# Mutating a minibinder against 3-hydroxyacyl-CoA dehydrogenase

The target was a bacterial 3-hydroxyacyl-CoA dehydrogenase.

Target sequence: MILKIEPLKPGEIVPAPLDIYRCNVVAEWVDYNNHMTEAAYLTAFGWASDVLFQYIGINDDYRAAGHSYYTVETHIIYEREADLDDKLRVTTQVLDFDAKRLHFNHEMFNVATNVRLSTCEQMLVHVDSQAAKSAPIPASVATALTAIKQSHGRLPTPPEIGRTMKIRQKN

Starting binder sequence: QELYEITRTFYVDDVERAARLKKGMRHLRQGVLLTIAKSEYDPDDDDQVLVVTGRGRFDDPVDFATKFISAFSDVLGEVLEAN

A model of the two together, with the target as the first chain:
């Protein structure tokens, strides 16, 4: 189910975190054991990212004008399995941005149990699609991201952010 | 605590399921009273258009805004589960 929302209006109070995206684990998303596949987690996180994009004014018209954010780095941590017909919700916390880059973290939860299933940290770069080149965001997007970062900065930084992969020693 | 209110428009492409959220319906979730102020089908985009008002008493407006949007998303998911 796709939920379309209007962009953030000036002066609106920004929720922290965003907790909008909901979905069911569908048959296309599971393996023969009815467990959600690794790739399906990223698909669901991608739809949650689309909610953030709508909120800052990046819609079909914006992309048709030749501009978008491209993902350049993704770090997914898988903590628990999701099964066929499970209901999921995904939160989004914007961590930082500049003229061209956007850094955020998603968290995925099982709605019924409220157990966290996975996290997805992403770095994106704003591009001019025709030139295939990074390009600064317009003032309207910068204004929206400033308001969101101010609100989301009230949240603690998730401990997973910037974590390198390594074999961790037990006590 | 202060009384807060927010109204937002949502567009839902699962038209048949979203149409179950009729004008005048009320839901109380997470301390937010959600009222469906308008529910109409938009044939140009093939969407159900929902205008939703949330009201609640909170100490922090950010907590209210967070609970409003989360609560509406939950209600929409519950309606999709109905029967």
């Amino acid at each position: 189910m796709i939920l379309k929302i209007e962009p953030l209006k000036p002066g609106e109070i920004v929720p922290a975190p965003l907790d909008i995206y909901r979905c069911n684990v569908v048959a296309e998303w599971v393996d023969y054991n009815n467990h959600m596949t690794e790739a399906a987690y990223l698909t669901a996180f991608g739809w949650a990212s689309d909610v953030l994009f709508q909120y800052i004014g990046i819609n079909d018209d914006y992309r048709a004008a030749g501009h978008s954010y491209y993902t350049v780095e993704t770090h997914i941590i898988y903590e628990r399995e999701a099964d066929l017909d499970d209901k999921l919700r995904v939160t989004t916390q914007v961590l930082d941005f500049d003229a061209k880059r956007l850094h955020f973290n998603h968290e995925m939860f099982n709605v019924a149990t409220n157990v966290r299933l996975s996290t997805c940290e992403q770095m994106l770069v704003h591009v001019d699609s025709q030139a295939a080149k990074s390009a600064p965001i317009p003032a309207s997007v910068a204004t929206a991201l400033t308001a969101i970062k101010q609100s989301h900065g009230r949240l603690p930084t998730p401990p997973e952010i910037g974590r390198t992969m390594k074999i961790r020693q037990k006590n | 605590q202060e009384l807060y209110e927010i109204t937002r428009t949502f567009y839902v492409d699962d038209v048949e399921r979203a149409a179950r959220l009729k004008k005048g319906m009320r839901h109380l979730r997470q301390g937010v009273l959600l009222t469906i102020a308008k529910s109409e089908y938009d044939p140009d985009d093939d969407d159900q258009v929902l205008v939703v008002t949330g009201r609640g008493r909170f100490d922090d407006p950010v907590d209210f805004a967070t609970k409003f949007i989360s609560a509406f998303s939950d209600v929409l998911g519950e309606v999709l589960e109905a029967n």

Each complex was modeled, so structures and binding outcomes alike are predictions rather than measurements.

## Trial 1: A65L

The mutation A65L, in the binder's second helix, greatly reduced predicted binding. Alanine had rested against target I13 and P15, whereas the leucine variant could not be placed reliably on the target. Leucine suits such nonpolar neighbors chemically, so it was probably too long for the available space. The starting design remained the parent sequence, the best so far and the basis for the next trial.

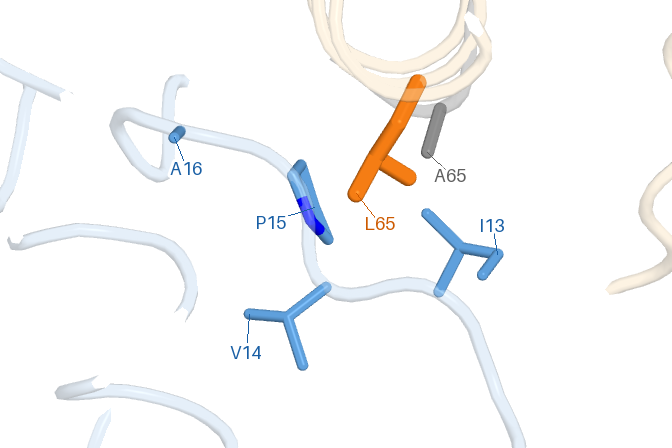
A65L is overlaid on the parent's pose near target I13 and P15, with the old side chain gray, the new one orange and target residues blue. These views use one predicted model apiece and draw its polar contacts as dashes; a bond that most other predictions lack is treated as absent in the text.

## Trial 2: D74Q

With D74Q, farther along helix 2, predicted affinity was lower. Aspartate had formed a salt bridge with target R22, but neutral glutamine found no lasting partner. Binder S70 also lost its hydrogen bonds to R22 and its packing against target D19, suggesting that the negative charge helped hold this region together. Aspartate was retained.

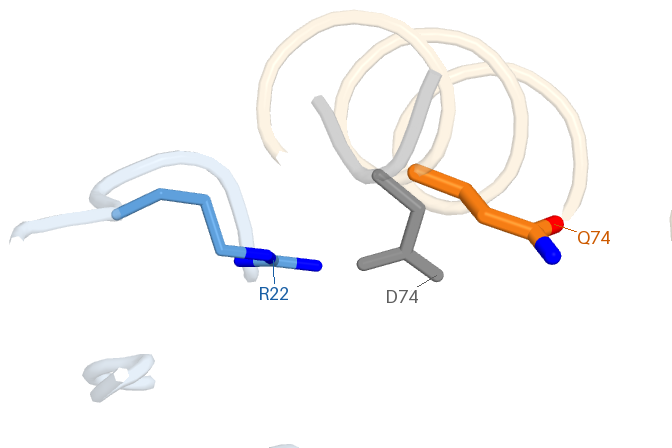
D74Q is shown beside target R22.

## Trial 3: D47E

D47E, in binder strand 4, was computed to be favorable. Glutamate preserved the salt bridge with target K4 and also packed against that lysine, while binder T9 gained a backbone hydrogen bond to target E6. The extra methylene group may have allowed a closer fit without sacrificing charge. This variant became the parent sequence.

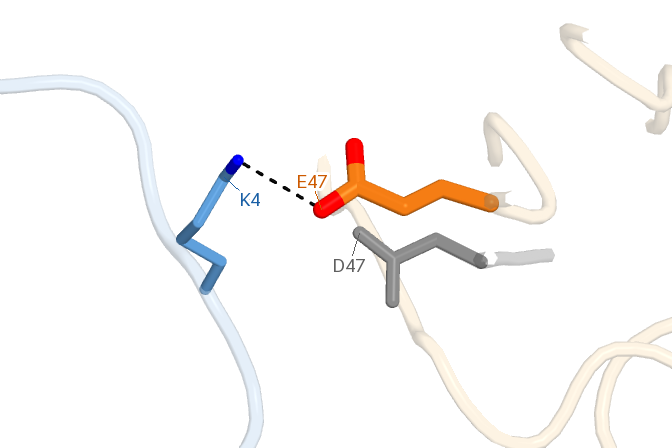
D47E is shown beside target K4.

## Trial 4: D60Q and S70Y

Combining D60Q in a binder loop with S70Y in helix 2 gave much lower predicted affinity. D60 had paired with the charge of target R154, and S70 had hydrogen-bonded to target D19 and R22. The variant had no dependable binding arrangement and was discarded. Lost charge, added bulk or both could have been responsible.

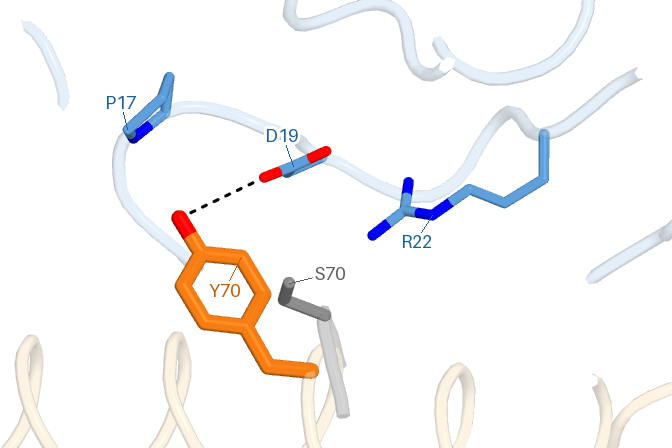
S70Y appears with target P17, D19 and R22.

## Trial 5: F10I

Predicted binding was reduced by F10I in binder strand 1. The phenyl ring had packed against target L3 and I5, whereas isoleucine only grazed K4 and I5. Binder V12 also lost its packing with target M1, binder E81 its packing with target K87, and binder S70 a hydrogen bond to target R22. Hydrophobicity alone apparently could not replace the ring's reach, and phenylalanine stayed.

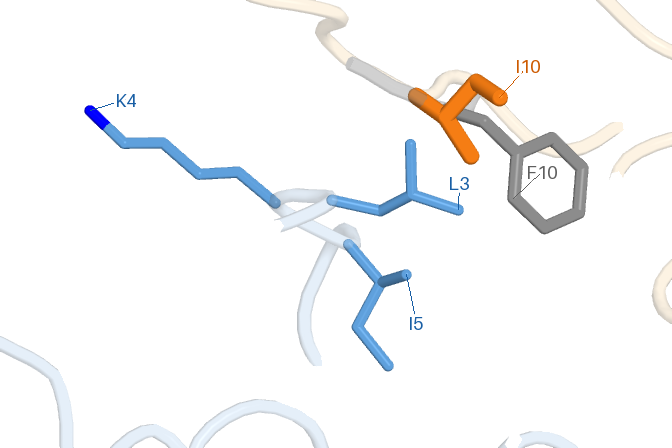
F10I is drawn with target L3, K4 and I5.

## Trial 6: S73M

S73M, in helix 2, improved predicted binding. Serine had touched target I20 and R22 and hydrogen-bonded to the I20 backbone. Methionine gave up that bond but kept both packing partners and reached target L3. The added nonpolar contact seems to have outweighed the losses, which included binder S70's contacts with target D19 and its backbone hydrogen bond to R22. M73 joined E47 in the parent sequence.

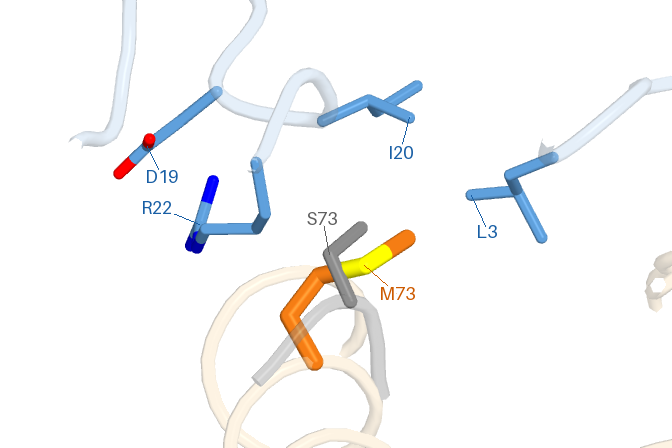
S73M is shown among target L3, D19, I20 and R22.

## Trial 7: P61F and A65W

The helix 2 pair P61F and A65W was computed to be strongly unfavorable. Both original residues had lain against target I13, with A65 also meeting P15, and the variant yielded no trustworthy complex. Crowding by tryptophan would agree with the A65L result, although replacing proline may also have disturbed the start of the helix. Neither mutation was kept.

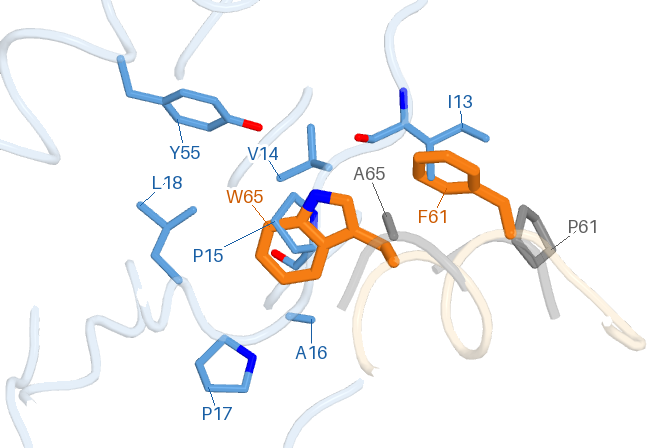
P61F and A65W are superimposed on the parent's pose near target I13, P15 and Y55.

## Trial 8: I6L and I69V

Predicted affinity was lower with I6L in strand 1 and I69V in helix 2. Like the isoleucines they replaced, L6 touched target E12 and V69 touched target P15. Binder R8 and D13 even gained packing against target Y55 and M1, respectively. These contacts did not explain the decline, and the parent sequence stood.

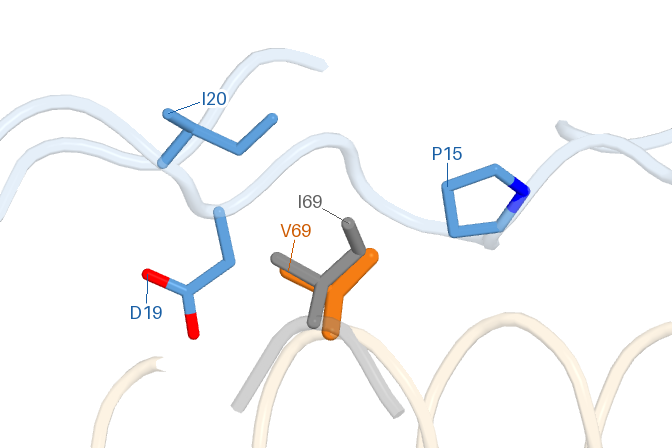
I69V appears beside target P15, D19 and I20.

## Trial 9: E47Q and T66F

E47Q in strand 4, together with T66F in helix 2, sharply reduced predicted binding. E47 had formed the salt bridge with target K4, and T66 had hydrogen-bonded to the backbone of target A16. Glutamine lacks the charge and phenylalanine the hydroxyl, so either could have contributed. The variant's position on the target was uncertain, and both mutations were dropped.

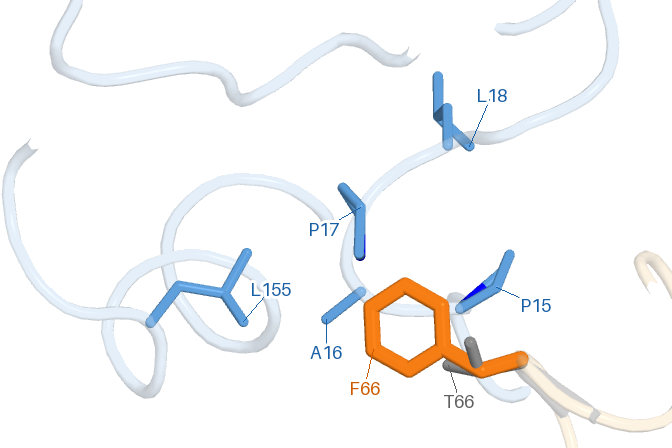
T66F is overlaid on the parent's pose near target P15, A16 and P17.

## Trial 10: A65F and T66Y

The adjacent helix 2 mutations A65F and T66Y gave far lower predicted affinity. Small side chains had fitted against target I13, P15 and the A16 backbone, but with aromatic replacements no convincing complex emerged. The helix probably passed too close to this target loop to accommodate both rings. The parent sequence was retained.

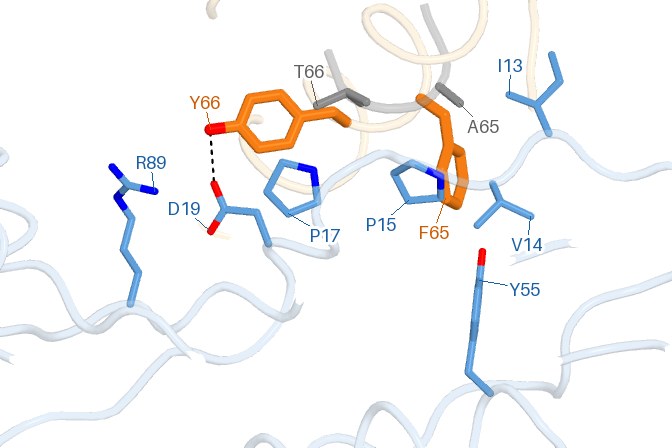
A65F and T66Y are drawn with target residues including I13, P15, P17 and D19.

## Trial 11: R8I and A65Y

Pairing R8I in strand 1 with A65Y in helix 2 was computed to be highly unfavorable. R8 had made a salt bridge with target E12 and a hydrogen bond to the E6 backbone, neither of which an isoleucine side chain can supply. Tyrosine again put bulk where alanine had met target I13 and P15. The variant lacked a reliable pose and was set aside, leaving the cost of R8I alone unknown.

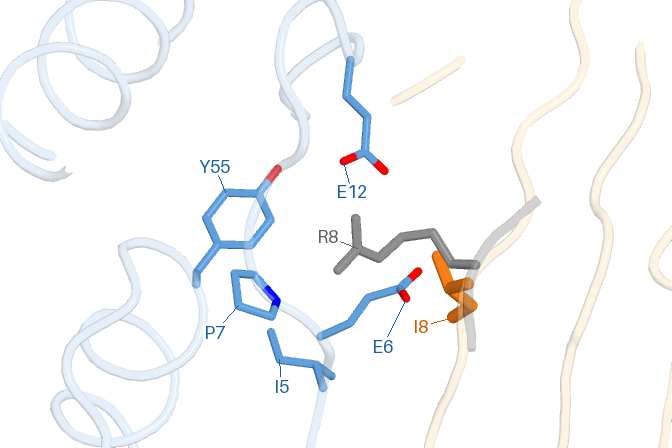
R8I is superimposed on the parent's pose near target E6, E12 and Y55.

## Trial 12: V62L

Predicted binding was greatly reduced by V62L, near the start of helix 2. Valine had packed against target A16 and R154; leucine kept these partners and added I13 and P15. The contacts alone did not account for the result, although the longer side chain may have strained a close fit. Touching more residues need not mean fitting better, and valine stayed.

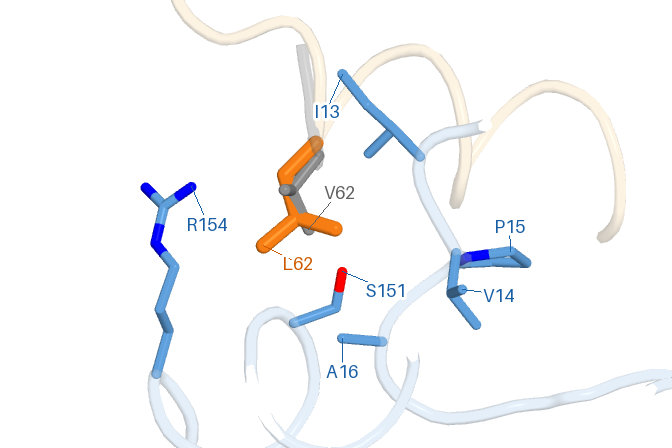
V62L is shown among target I13, P15, A16 and R154.

## Trial 13: D60Q

On its own, the loop mutation D60Q lowered predicted affinity and was not kept. The salt bridge with target R154 gave way to a glancing contact, suggesting that the charge mattered, and new packing between binder R8 and target Y55 did not compensate. The decline was smaller than in trial 4, which pointed to an added cost from S70Y, although the parent sequences differed.

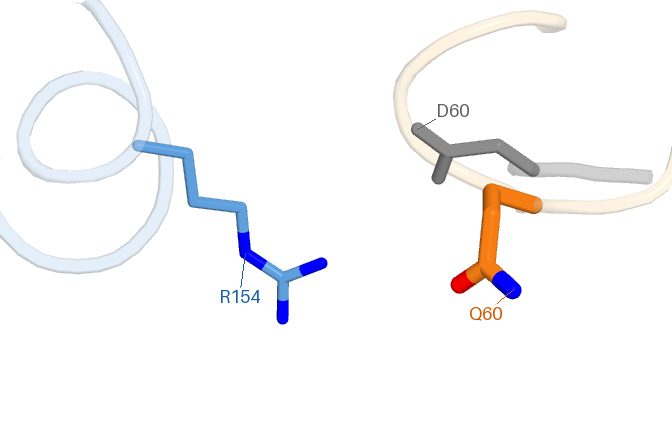
D60Q appears beside target R154.

## Trial 14: F10L

With F10L in strand 1, predicted affinity was much lower. Leucine merely brushed target K4 and I5 instead of packing against L3 and I5. Binder E81 lost its packing with target K87, although binder D74 regained a salt bridge with target R22. Both aliphatic replacements had now fallen short, implying that this target strand preferred the broad ring of phenylalanine, which was retained.

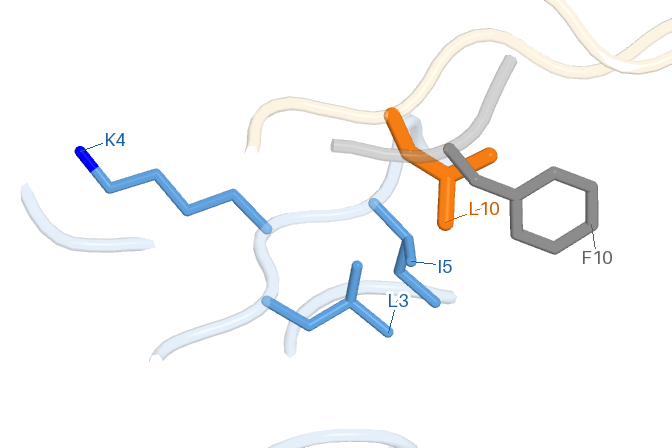
F10L is drawn with target L3, K4 and I5.

## Trial 15: T66L

T66L, in helix 2, was computed to be very unfavorable. Leucine exchanged the hydrogen bond to the target A16 backbone for packing against P15. Meanwhile, binder I69 lost contact with that proline, and binder E81 stopped packing against target K87. A small polar side chain seemed better matched to the target backbone here, so the mutation was discarded.

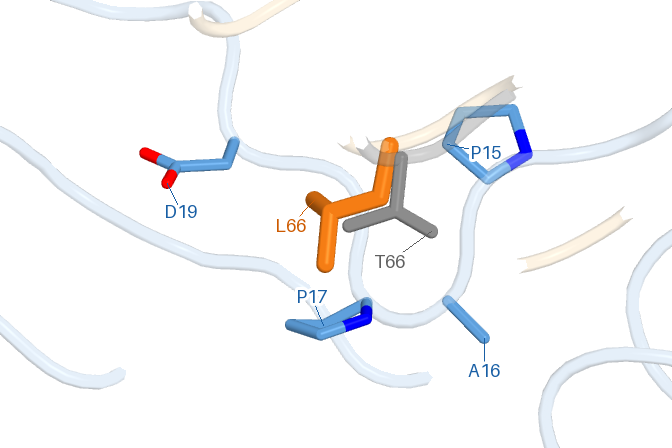
T66L is shown near target P15, A16, P17 and D19.

## Trial 16: F10D and E81F

F10D in strand 1 and E81F near the end of helix 2 together reduced predicted binding severely. The first put a charge where the ring had met nonpolar target L3 and I5, and the second removed the acidic partner of target K87. Either mismatch might explain why no credible binding geometry was found. The parent sequence did not change.

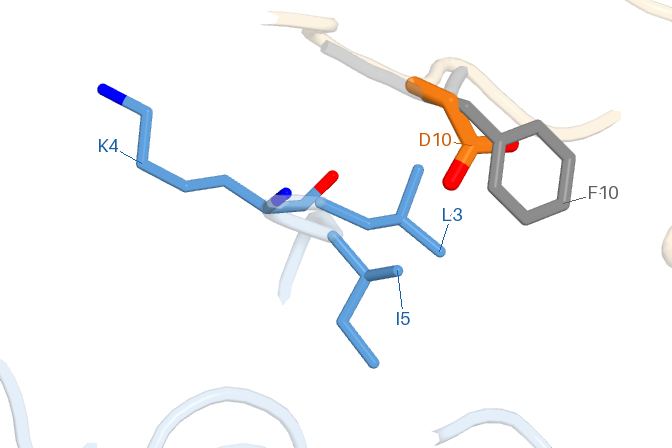
F10D is overlaid on the parent's pose beside target L3, K4 and I5.

## Trial 17: A65V and I69Y

Predicted affinity was higher with A65V and I69Y in helix 2. Valine preserved alanine's packing against target I13 and P15, while tyrosine kept isoleucine's contact with P15 and also reached target I20. Elsewhere, binder D13 and V62 gained packing with target M1 and I13, respectively, and binder S70 recovered its hydrogen bond to target D19.

Valine may have been compact enough to fit where leucine had not, with the tyrosine ring covering more nonpolar surface one turn along the helix. Neither mutation was tested alone, so the gain belonged to the pair, and both entered the parent sequence.

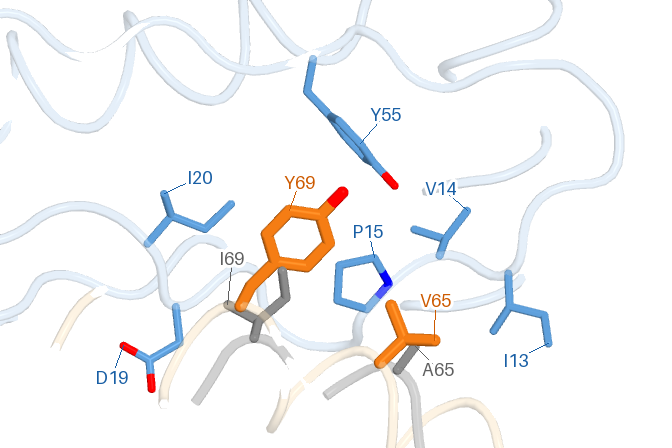
A65V and I69Y appear with target I13, P15, D19 and I20.

## Trial 18: T9K and D74Y

T9K in strand 1, combined with D74Y in helix 2, reduced predicted binding. Lysine retained the backbone hydrogen bond and packing with target E6 but lost threonine's additional hydrogen bond. Tyrosine gave up the salt bridge with target R22 and made no persistent contact. Binder S70 also parted from target D19, and binder D13 from target M1. The pattern resembled D74Q, though T9K may have contributed, and neither mutation was kept.

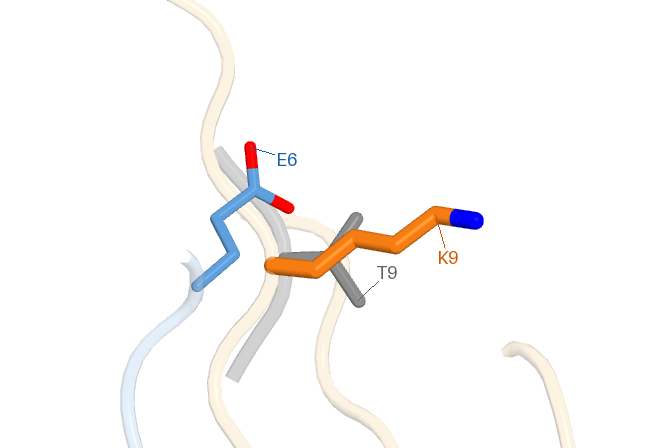
T9K is shown beside target E6.

## The design with D47E, A65V, I69Y and S73M

The best design came from trial 17, and its predicted affinity was far higher than that of the starting binder. Its interface was modeled with confidence.

Final binder sequence: QELYEITRTFYVDDVERAARLKKGMRHLRQGVLLTIAKSEYDPDDDEQVLVVTGRGRFDDPVDFVTKFYSAFMDVLGEVLEAN

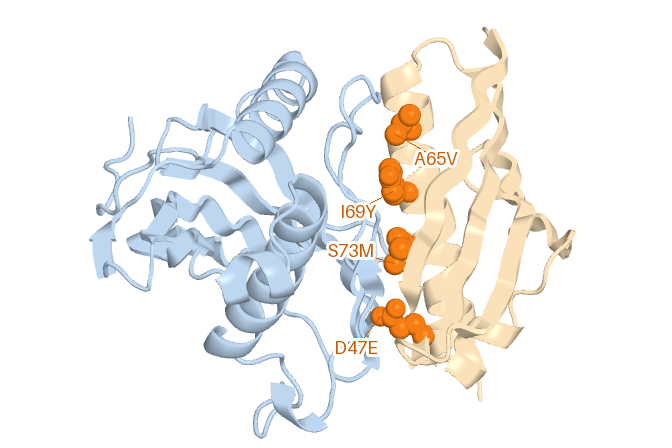
The whole final complex shows the target in pale blue and the binder in pale orange, with the side chains changed by D47E, A65V, I69Y and S73M as orange spheres.

## What this target wants from a binder

Along the target's N-terminal segment, the predictions favored an aromatic F10 against target L3 and I5. Binder Y11 and D13, which were never varied, paired their backbones with target K4 and I2.

On binder helix 2, they favored compact residues facing the target loop from I13 to A16: valine at 62, alanine or valine at 65, and a hydrogen-bonding threonine at 66. Larger side chains suited the surface around target I20, namely methionine at 73 and tyrosine at 69, the latter tested only with V65.

Around this core, the predictions favored acids opposite the target's basic residues: binder E47 for target K4, D60 for R154, and D74 for R22. Binder R8, S70 and E81 also made polar contacts, but were mutated only in pairs. The changes to avoid were neutralizing D60 or D74, removing the F10 ring, and placing leucine or probably anything bulkier at binder positions 62, 65 and 66.